Designing a nanobody against a bacterial deaminase

The target was a bacterial 2-iminobutanoate/2-iminopropanoate deaminase.

Target sequence: MAQSRDIERIQVTTAPSAVAPYAHAVRAGDFYFITGQMPIDPQTNEYVTGDAAAQTARVLENLKIVLASCNLTLSDVVSARVFLTDMRDFEAVNNVYQSYFASALPARTCVAVTGLAGGADVEIDLIAYSPGAY

Starting nanobody, numbered sequentially along the chain: QVQLVESGGGLVQAGGSLRLSCAASRSVFRILSMGWYRQAPGKQRELVADIASDGITIYADSVKGRFTIARDNAKNTAYLQMNSLKPEDTAVYYCNAIIIDDDAQQLWGQGTQVTVSS

Predicted structure:
Amino acid sequence: MAQSRDIERIQVTTAPSAVAPYAHAVRAGDFYFITGQMPIDPQTNEYVTGDAAAQTARVLENLKIVLASCNLTLSDVVSARVFLTDMRDFEAVNNVYQSYFASALPARTCVAVTGLAGGADVEIDLIAYSPGAY
Amino acid sequence: QVQLVESGGGLVQAGGSLRLSCAASRSVFRILSMGWYRQAPGKQRELVADIASDGITIYADSVKGRFTIARDNAKNTAYLQMNSLKPEDTAVYYCNAIIIDDDAQQLWGQGTQVTVSS
Repeated sequence: MAQSRDIERIQVTTAPSAVAPYAHAVRAGDFYFITGQMPIDPQTNEYVTGDAAAQTARVLENLKIVLASCNLTLSDVVSARVFLTDMRDFEAVNNVYQSYFASALPARTCVAVTGLAGGADVEIDLIAYSPGAY
Repeated sequence: QVQLVESGGGLVQAGGSLRLSCAASRSVFRILSMGWYRQAPGKQRELVADIASDGITIYADSVKGRFTIARDNAKNTAYLQMNSLKPEDTAVYYCNAIIIDDDAQQLWGQGTQVTVSS
């Protein structure tokens, strides 16, 4: 029963390169824990310029890359955590976020933090669920 | 109400090419991304290609180097050029657009069958 541990650590070569020691996703049973994404251009590995709305769109596009490598989409997401450096960006971020999740809203926590890596203003991590996806 | 109008699918032999097209039915305030997902019978829907408003493209590993996505913002249209097609590419291809138009919206096309014979 060694296979019953059922943990898979996933690196995604088409997503932005790791800026710290982490896997892009970890699958534990039917759940996928998706690493927090930053507003980084996956081709240049540079942080994008722009306001919180532009950064949120880039973050969510990067999350789509990681989910796709797991054969998942945003509609498989059950939990999202949104990290901001300034809560004045709350409405701008939510407008973009709502477009991406639309009719499949996950559970959510949104908080302000003192800072994010690389001076980013937005970071988002996810938990996805796919029963029997093995 | 905004709809996505899809065209370009069909039957093709392995090694052949097809070009898919997807247009918004009218102008919208902003298109955040346009792209295609595909679903083969008995399989989960998977991302094929995506192009964001910042011009950054995403491709599934299985299509990289064979498929090219582009958008024409003046026409609110995306194109997927599919070259060197393989039987494994057989699926229904769904256009997806993420937009802001008064309200935030995510739109899906009705789907376009692509069949690649060996």

All structures and binding effects described here were predicted by computation, and none was measured.

We began with D54N, in the nanobody's CDR2, and it was predicted to be very harmful. D54 had formed a salt bridge with the target's R58, and with asparagine there the nanobody could not be placed reliably on the target. Asparagine is nearly the same shape as aspartate but is neutral, so the negative charge probably mattered.

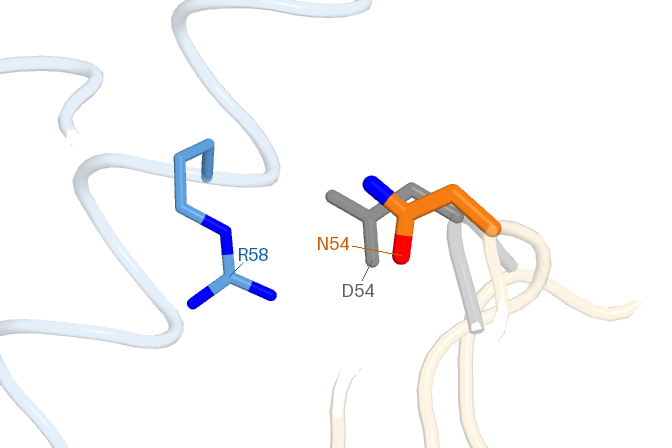
D54N overlaid on the earlier pose, with the old side chain in gray, the new one in orange and the target's R58 in blue. Each close-up shows one of several predicted models, with close polar atoms joined by dashes; the description keeps to bonds found in a majority of the models.

Next came I98V in CDR3, which left predicted binding essentially unchanged. Isoleucine had rested against the target's S99 and Y100, and valine, one carbon smaller, reached both as well. The starting sequence remained the best design so far.

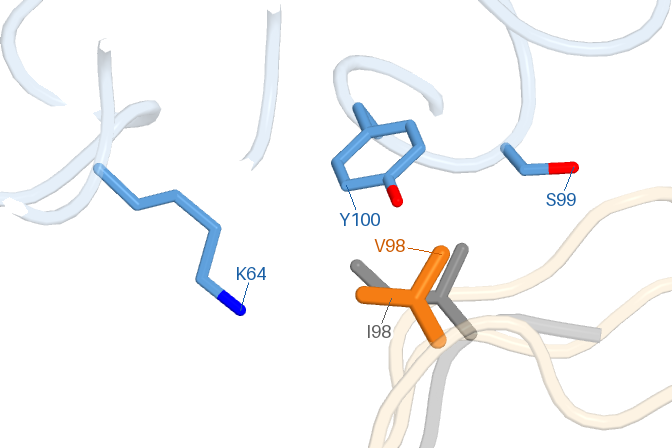
I98V beside the target's K64, S99 and Y100.

Q106N, also in CDR3, was expected to enhance affinity. Glutamine had hydrogen-bonded to the backbone of the target's S99 and Y100, whereas asparagine bonded only to that of Y100. Meanwhile the nanobody's S33 gained a hydrogen bond to the target's K64, so the shorter amide may have let the whole binding face settle more favorably. We carried N106 forward.

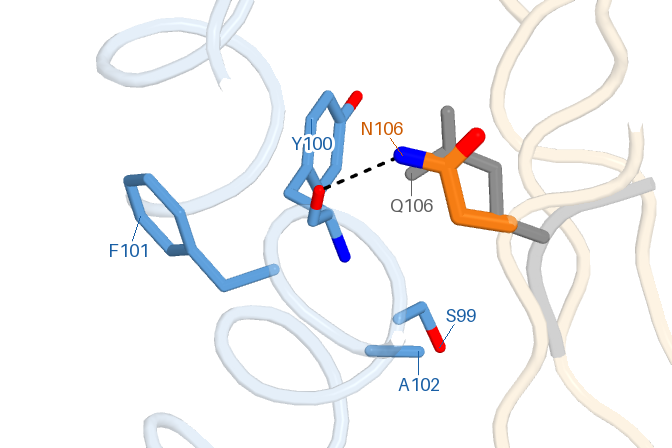
Q106N with target residues S99, Y100, F101 and A102.

We then had three mutations together, I58A in CDR2 with I98M and I100L in CDR3, and predicted binding was improved. Alanine at 58 kept the contact with the target's I65. Methionine at 98 stayed against the target's K64 and Y100 but gave up S99. At nanobody position 100, isoleucine had only grazed the target's V96 and S99, while leucine settled against N95. These nonpolar swaps may have fitted the helical surface better, though none can take the credit alone. All three entered the best design so far.

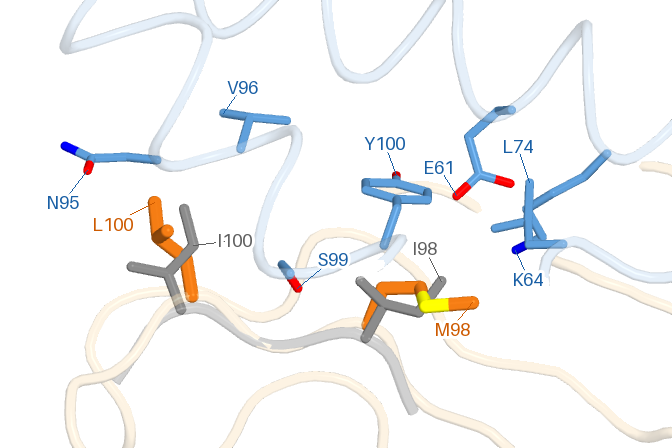
I98M and I100L among target residues including K64, N95, V96, S99 and Y100.

Pairing S33D in CDR1 with I56N in CDR2 was expected to reduce affinity sharply. S33 had hydrogen-bonded to the target's E61 and K64, and I56 had lain against its D41, P42 and R58. The variant gave no trustworthy complex. An aspartate might be repelled by E61, and an asparagine offers less nonpolar surface to the proline, so either could have been responsible. Neither was kept.

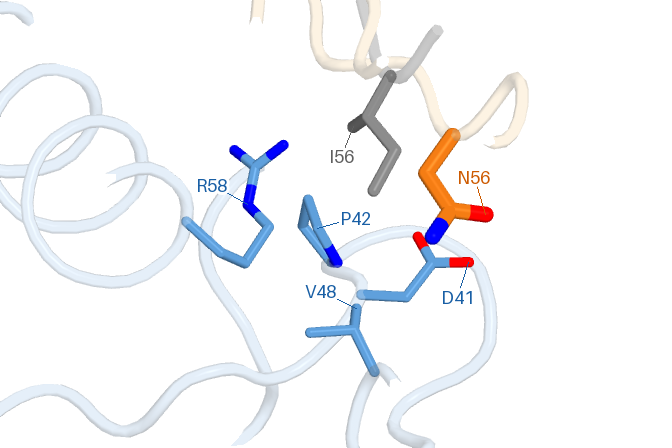
I56N near the target's D41, P42, V48 and R58.

M98I with A104R, both in CDR3, was predicted to be helpful. The returning isoleucine regained the target's S99 while keeping K64 and Y100. Position 104 had no consistent partner by this point, as either alanine or arginine. New contacts appeared in the nanobody's framework, where Q44 lay against and hydrogen-bonded to the target's N71, and D61 hydrogen-bonded to its T13. That suggested a subtle change in seating, though we could not assign it to either mutation. This became the best design so far.

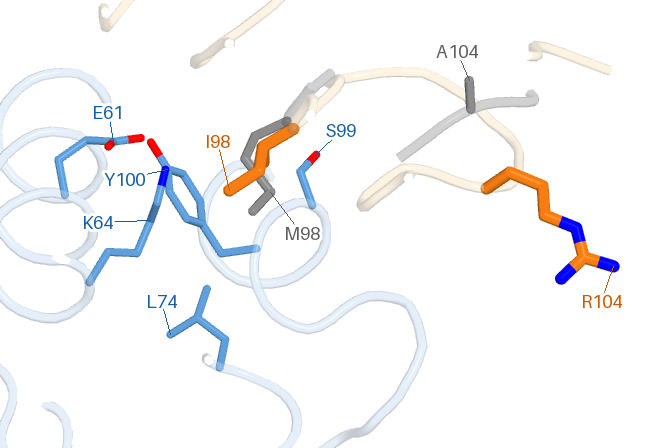
M98I and A104R, with the target's E61, K64, L74, S99 and Y100.

With D54E and I98T, predicted binding was greatly reduced. Glutamate did not maintain the salt bridge to the target's R58, threonine lost the contacts with K64, S99 and Y100, and the framework bonds to N71 and T13 disappeared. Glutamate preserves charge but adds length, while threonine brings a hydroxyl to a spot that had held nonpolar side chains. Either could have unsettled the interface, and both were dropped.

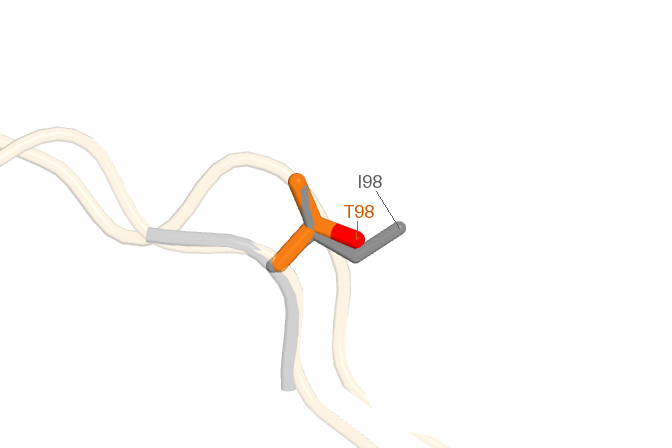
I98T, with the earlier nanobody overlaid on the new pose and no target residue near enough to be drawn.

The single CDR1 mutation L32R was predicted to be severely harmful. Leucine had leaned on the target's Y100, and with arginine no dependable binding arrangement emerged. A long, charged side chain was probably a poor substitute against that aromatic ring, particularly with the target's positive R58 and K64 nearby. Leucine stayed.

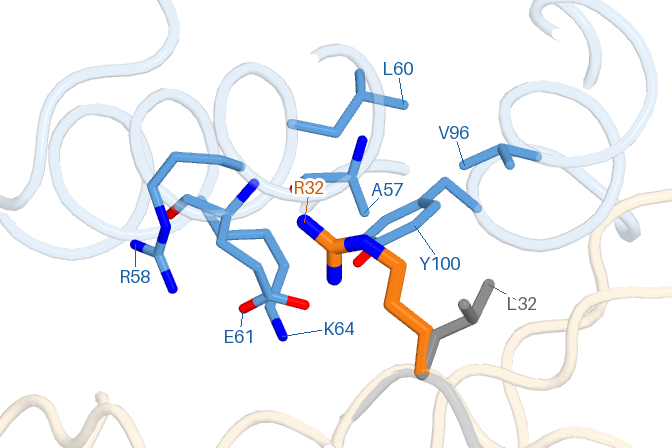
L32R overlaid on the earlier pose, among target residues including R58, E61, K64 and Y100.

For D50T in CDR2 with I99Y in CDR3, we saw a large reduction in expected affinity. D50 had formed a salt bridge with the target's K64, despite sitting near the like-charged E61, and I99 had made a backbone hydrogen bond to the target's S99. Neither replacement held a lasting contact. The nanobody shifted, parting its Q44 from N71 and its I98 from K64. Losing the charge pair or crowding the loop with a ring could each explain this, and we kept neither mutation.

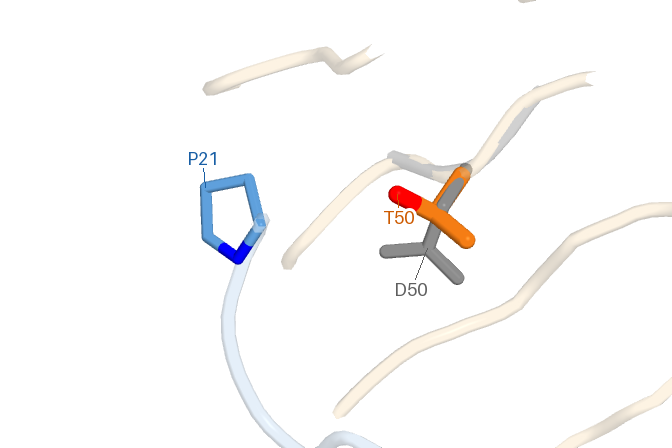
D50T, with the earlier nanobody overlaid on the new pose and the target's P21 drawn.

The CDR3 combination D103E, R104A and N106D reduced predicted binding. Position 103 had no stable partner before or after, and alanine at 104 came to rest against the target's Q98 and S99. At 106, the hydrogen bond to the target's Y100 backbone gave way to one with S103. Unlike asparagine, a charged aspartate cannot donate a hydrogen bond, which may explain the switch. The framework also lost its bonds to N71 and T13, and its W108 left the target's T73. The best design so far stood.

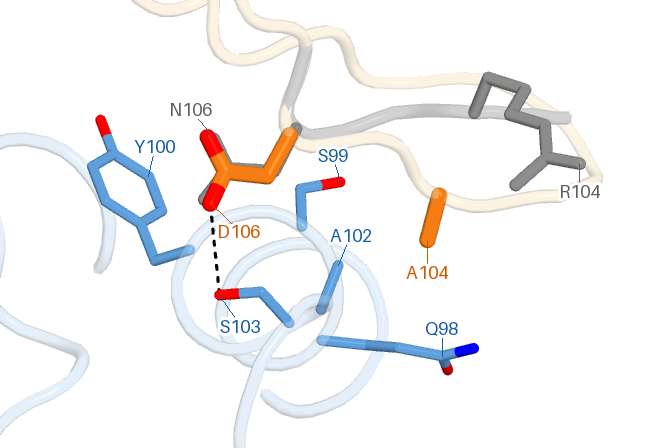
R104A and N106D beside the target's Q98, S99, Y100, A102 and S103, with the earlier nanobody overlaid on the new pose.

L100Y in CDR3 was predicted to be harmless, with no real gain. In the best design so far, leucine only brushed the target's N95 and S99. Tyrosine made fuller contact with N95, but the nanobody's D61 lost its bond to T13. This position seemed to have room for a ring without needing one, and leucine was retained.

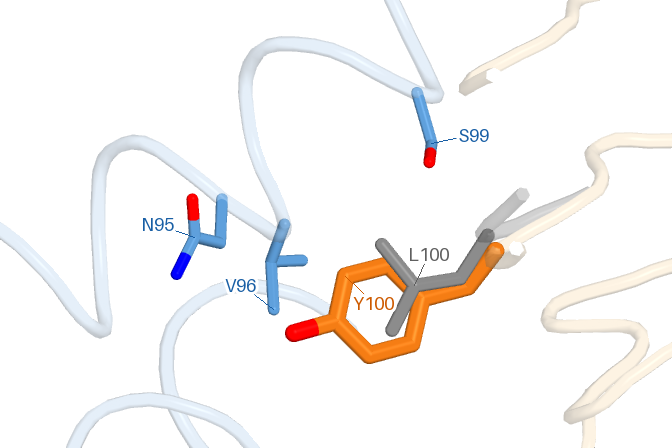
The nanobody's L100Y next to the target's N95, V96 and S99.

Predicted binding was much reduced by I56N together with L100N. Asparagine at 56 hydrogen-bonded to the target's D41 and still touched P42, but lost R58. Asparagine at 100 merely skimmed N95, V96 and S99. The nanobody moved, and its framework bonds to N71 and T13 broke. The new hydrogen bond evidently did not make up for the losses. Both designs containing I56N had fared poorly, although it was never tested alone, and we set this pair aside.

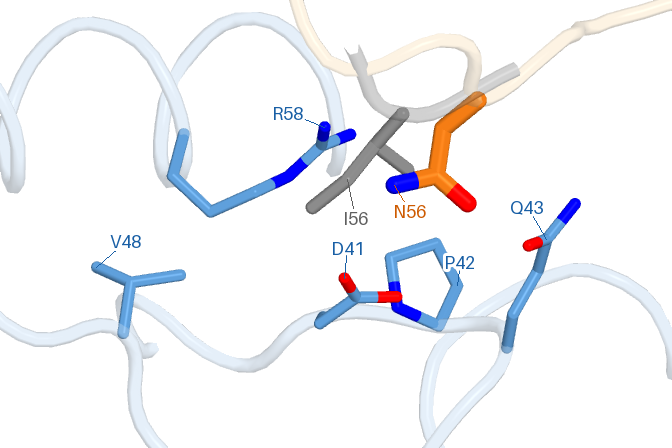
I56N with the target's D41, P42, Q43, V48 and R58.

D50Y, I56R and I98W, taken together, were expected to reduce affinity drastically. No credible complex was obtained, so we can reason only from what was replaced: the salt bridge from 50 to the target's K64, and the close fit of the isoleucines against P42 and Y100 and their neighbors. All three new side chains were larger, and the arginine would have brought positive charge near the target's R58. Crowding and repulsion were both plausible, and none of the three was kept.

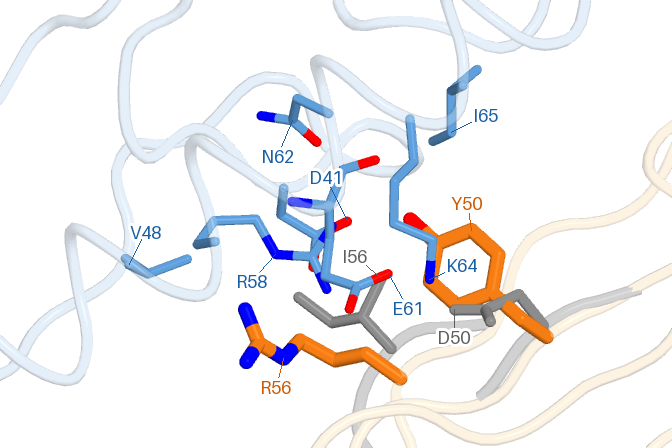
I56R and D50Y overlaid on the earlier pose, near target residues including D41, R58, E61, K64 and I65.

D54K, accompanied by Q105S in CDR3, was predicted to be highly harmful. Here too the nanobody's placement was uncertain. Q105 had made only glancing contact with the target's S99 and A102, whereas lysine at 54 would turn the attraction to R58 into repulsion. The charge reversal was therefore the likelier cause, though it was not isolated. We discarded both.

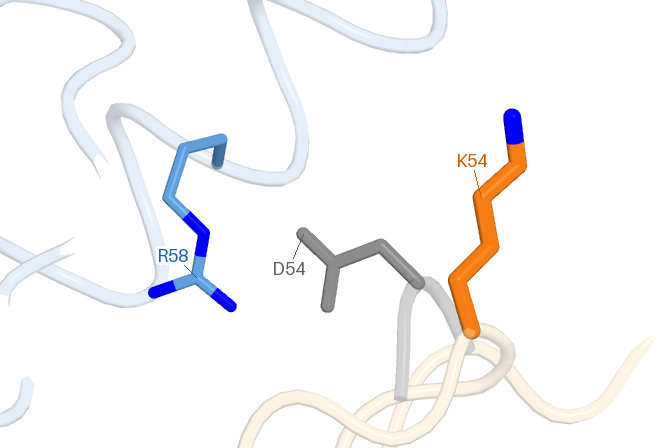
D54K overlaid on the earlier pose, beside the target's R58.

We met D54N again, now on the best design so far, and predicted binding was again steeply reduced. Without the aspartate that paired with the target's R58, there was no reliable complex. The gains elsewhere had apparently not made this salt bridge dispensable, so D54 remained.

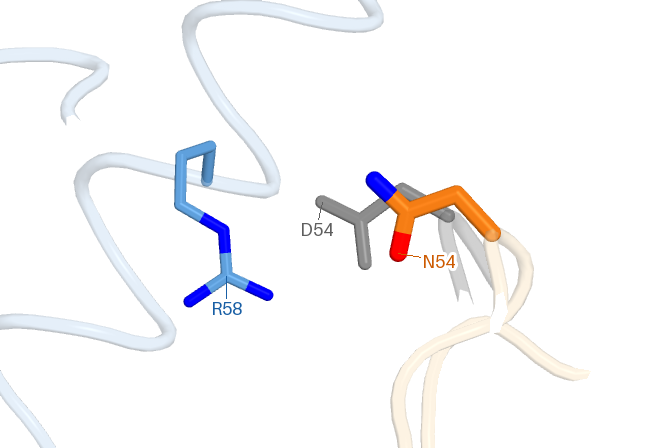
D54N overlaid on the pose of the best design so far, with the target's R58.

N106K was expected to reduce affinity substantially. Lysine kept a hydrogen bond to the backbone of the target's Y100, so the local contact did not explain the result. The losses lay farther off: the nanobody's Q44 left N71, and its T57 lost a backbone hydrogen bond to Q43. A long, charged side chain may have disturbed how the nanobody sat. Asparagine was kept.

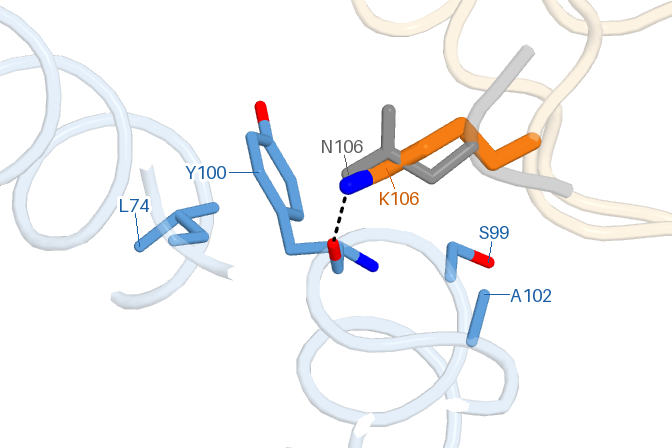
N106K near the target's L74, S99, Y100 and A102.

I98V also returned on this background, and predicted binding was about unchanged. Valine still met the target's S99 and Y100 but no longer reached K64, which suggested that this contact contributed little. Isoleucine stayed in place.

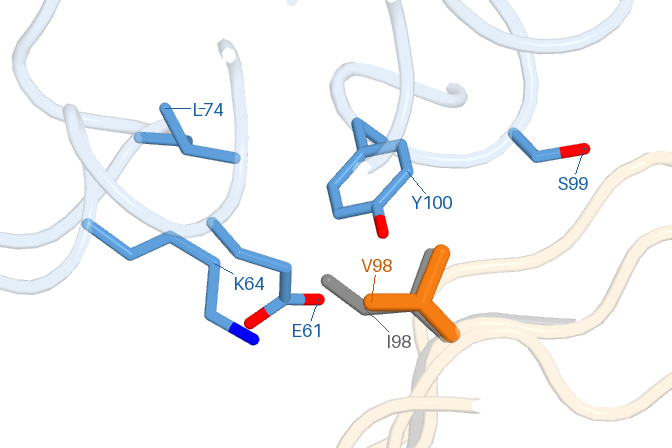
I98V with the target's E61, K64, L74, S99 and Y100.

The best design overall was thus the one reached with M98I and A104R. It differed from the start by I58A, I100L, A104R and Q106N, its modelled interface was confident, and its predicted binding was greatly improved.

Final sequence: QVQLVESGGGLVQAGGSLRLSCAASRSVFRILSMGWYRQAPGKQRELVADIASDGITAYADSVKGRFTIARDNAKNTAYLQMNSLKPEDTAVYYCNAIILDDDRQNLWGQGTQVTVSS

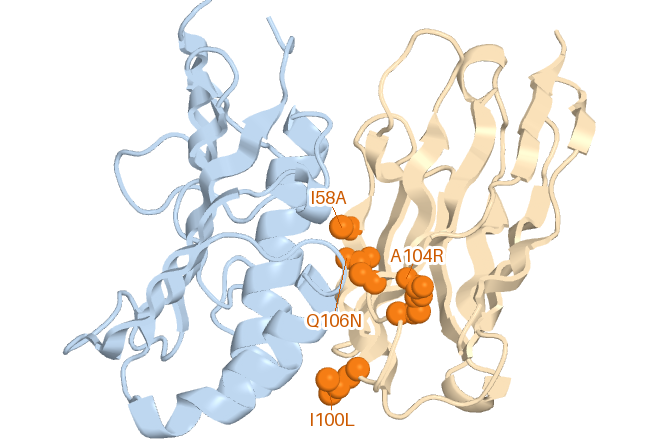
The whole final complex, with the target in pale blue, the nanobody in pale orange and the side chains that differ from the start as orange spheres.

So what did this target want from a binder? Around its R58, E61 and K64, the predictions favored aspartate at nanobody position 54 to pair with R58, aspartate at 50 to pair with K64, and serine at 33 to hydrogen-bond with E61 and K64. The evidence was strongest for D54, since the other two were changed only in combinations. Nearby, the favored design laid I56 against the target's P42, bonded T57 to Q43, and needed only alanine at 58 to touch I65.

Around the target's S99 and Y100, the predictions favored leucine at 32, a moderate-sized nonpolar residue such as isoleucine or valine at 98, the backbone hydrogen bond from I99, and a short, neutral asparagine at 106. Nanobody position 100 accepted leucine or tyrosine. The framework completed the interface, with Q44, L47, D61 and W108 meeting the target's N71, A68, T13 and T73, respectively.

The predictions argued most directly against removing the charge at 54, or placing arginine at 32 or lysine at 106. Combinations that put polar or much larger residues at 56 or 98 also fared poorly. Throughout, a new local contact counted for less than keeping the whole nanobody well seated.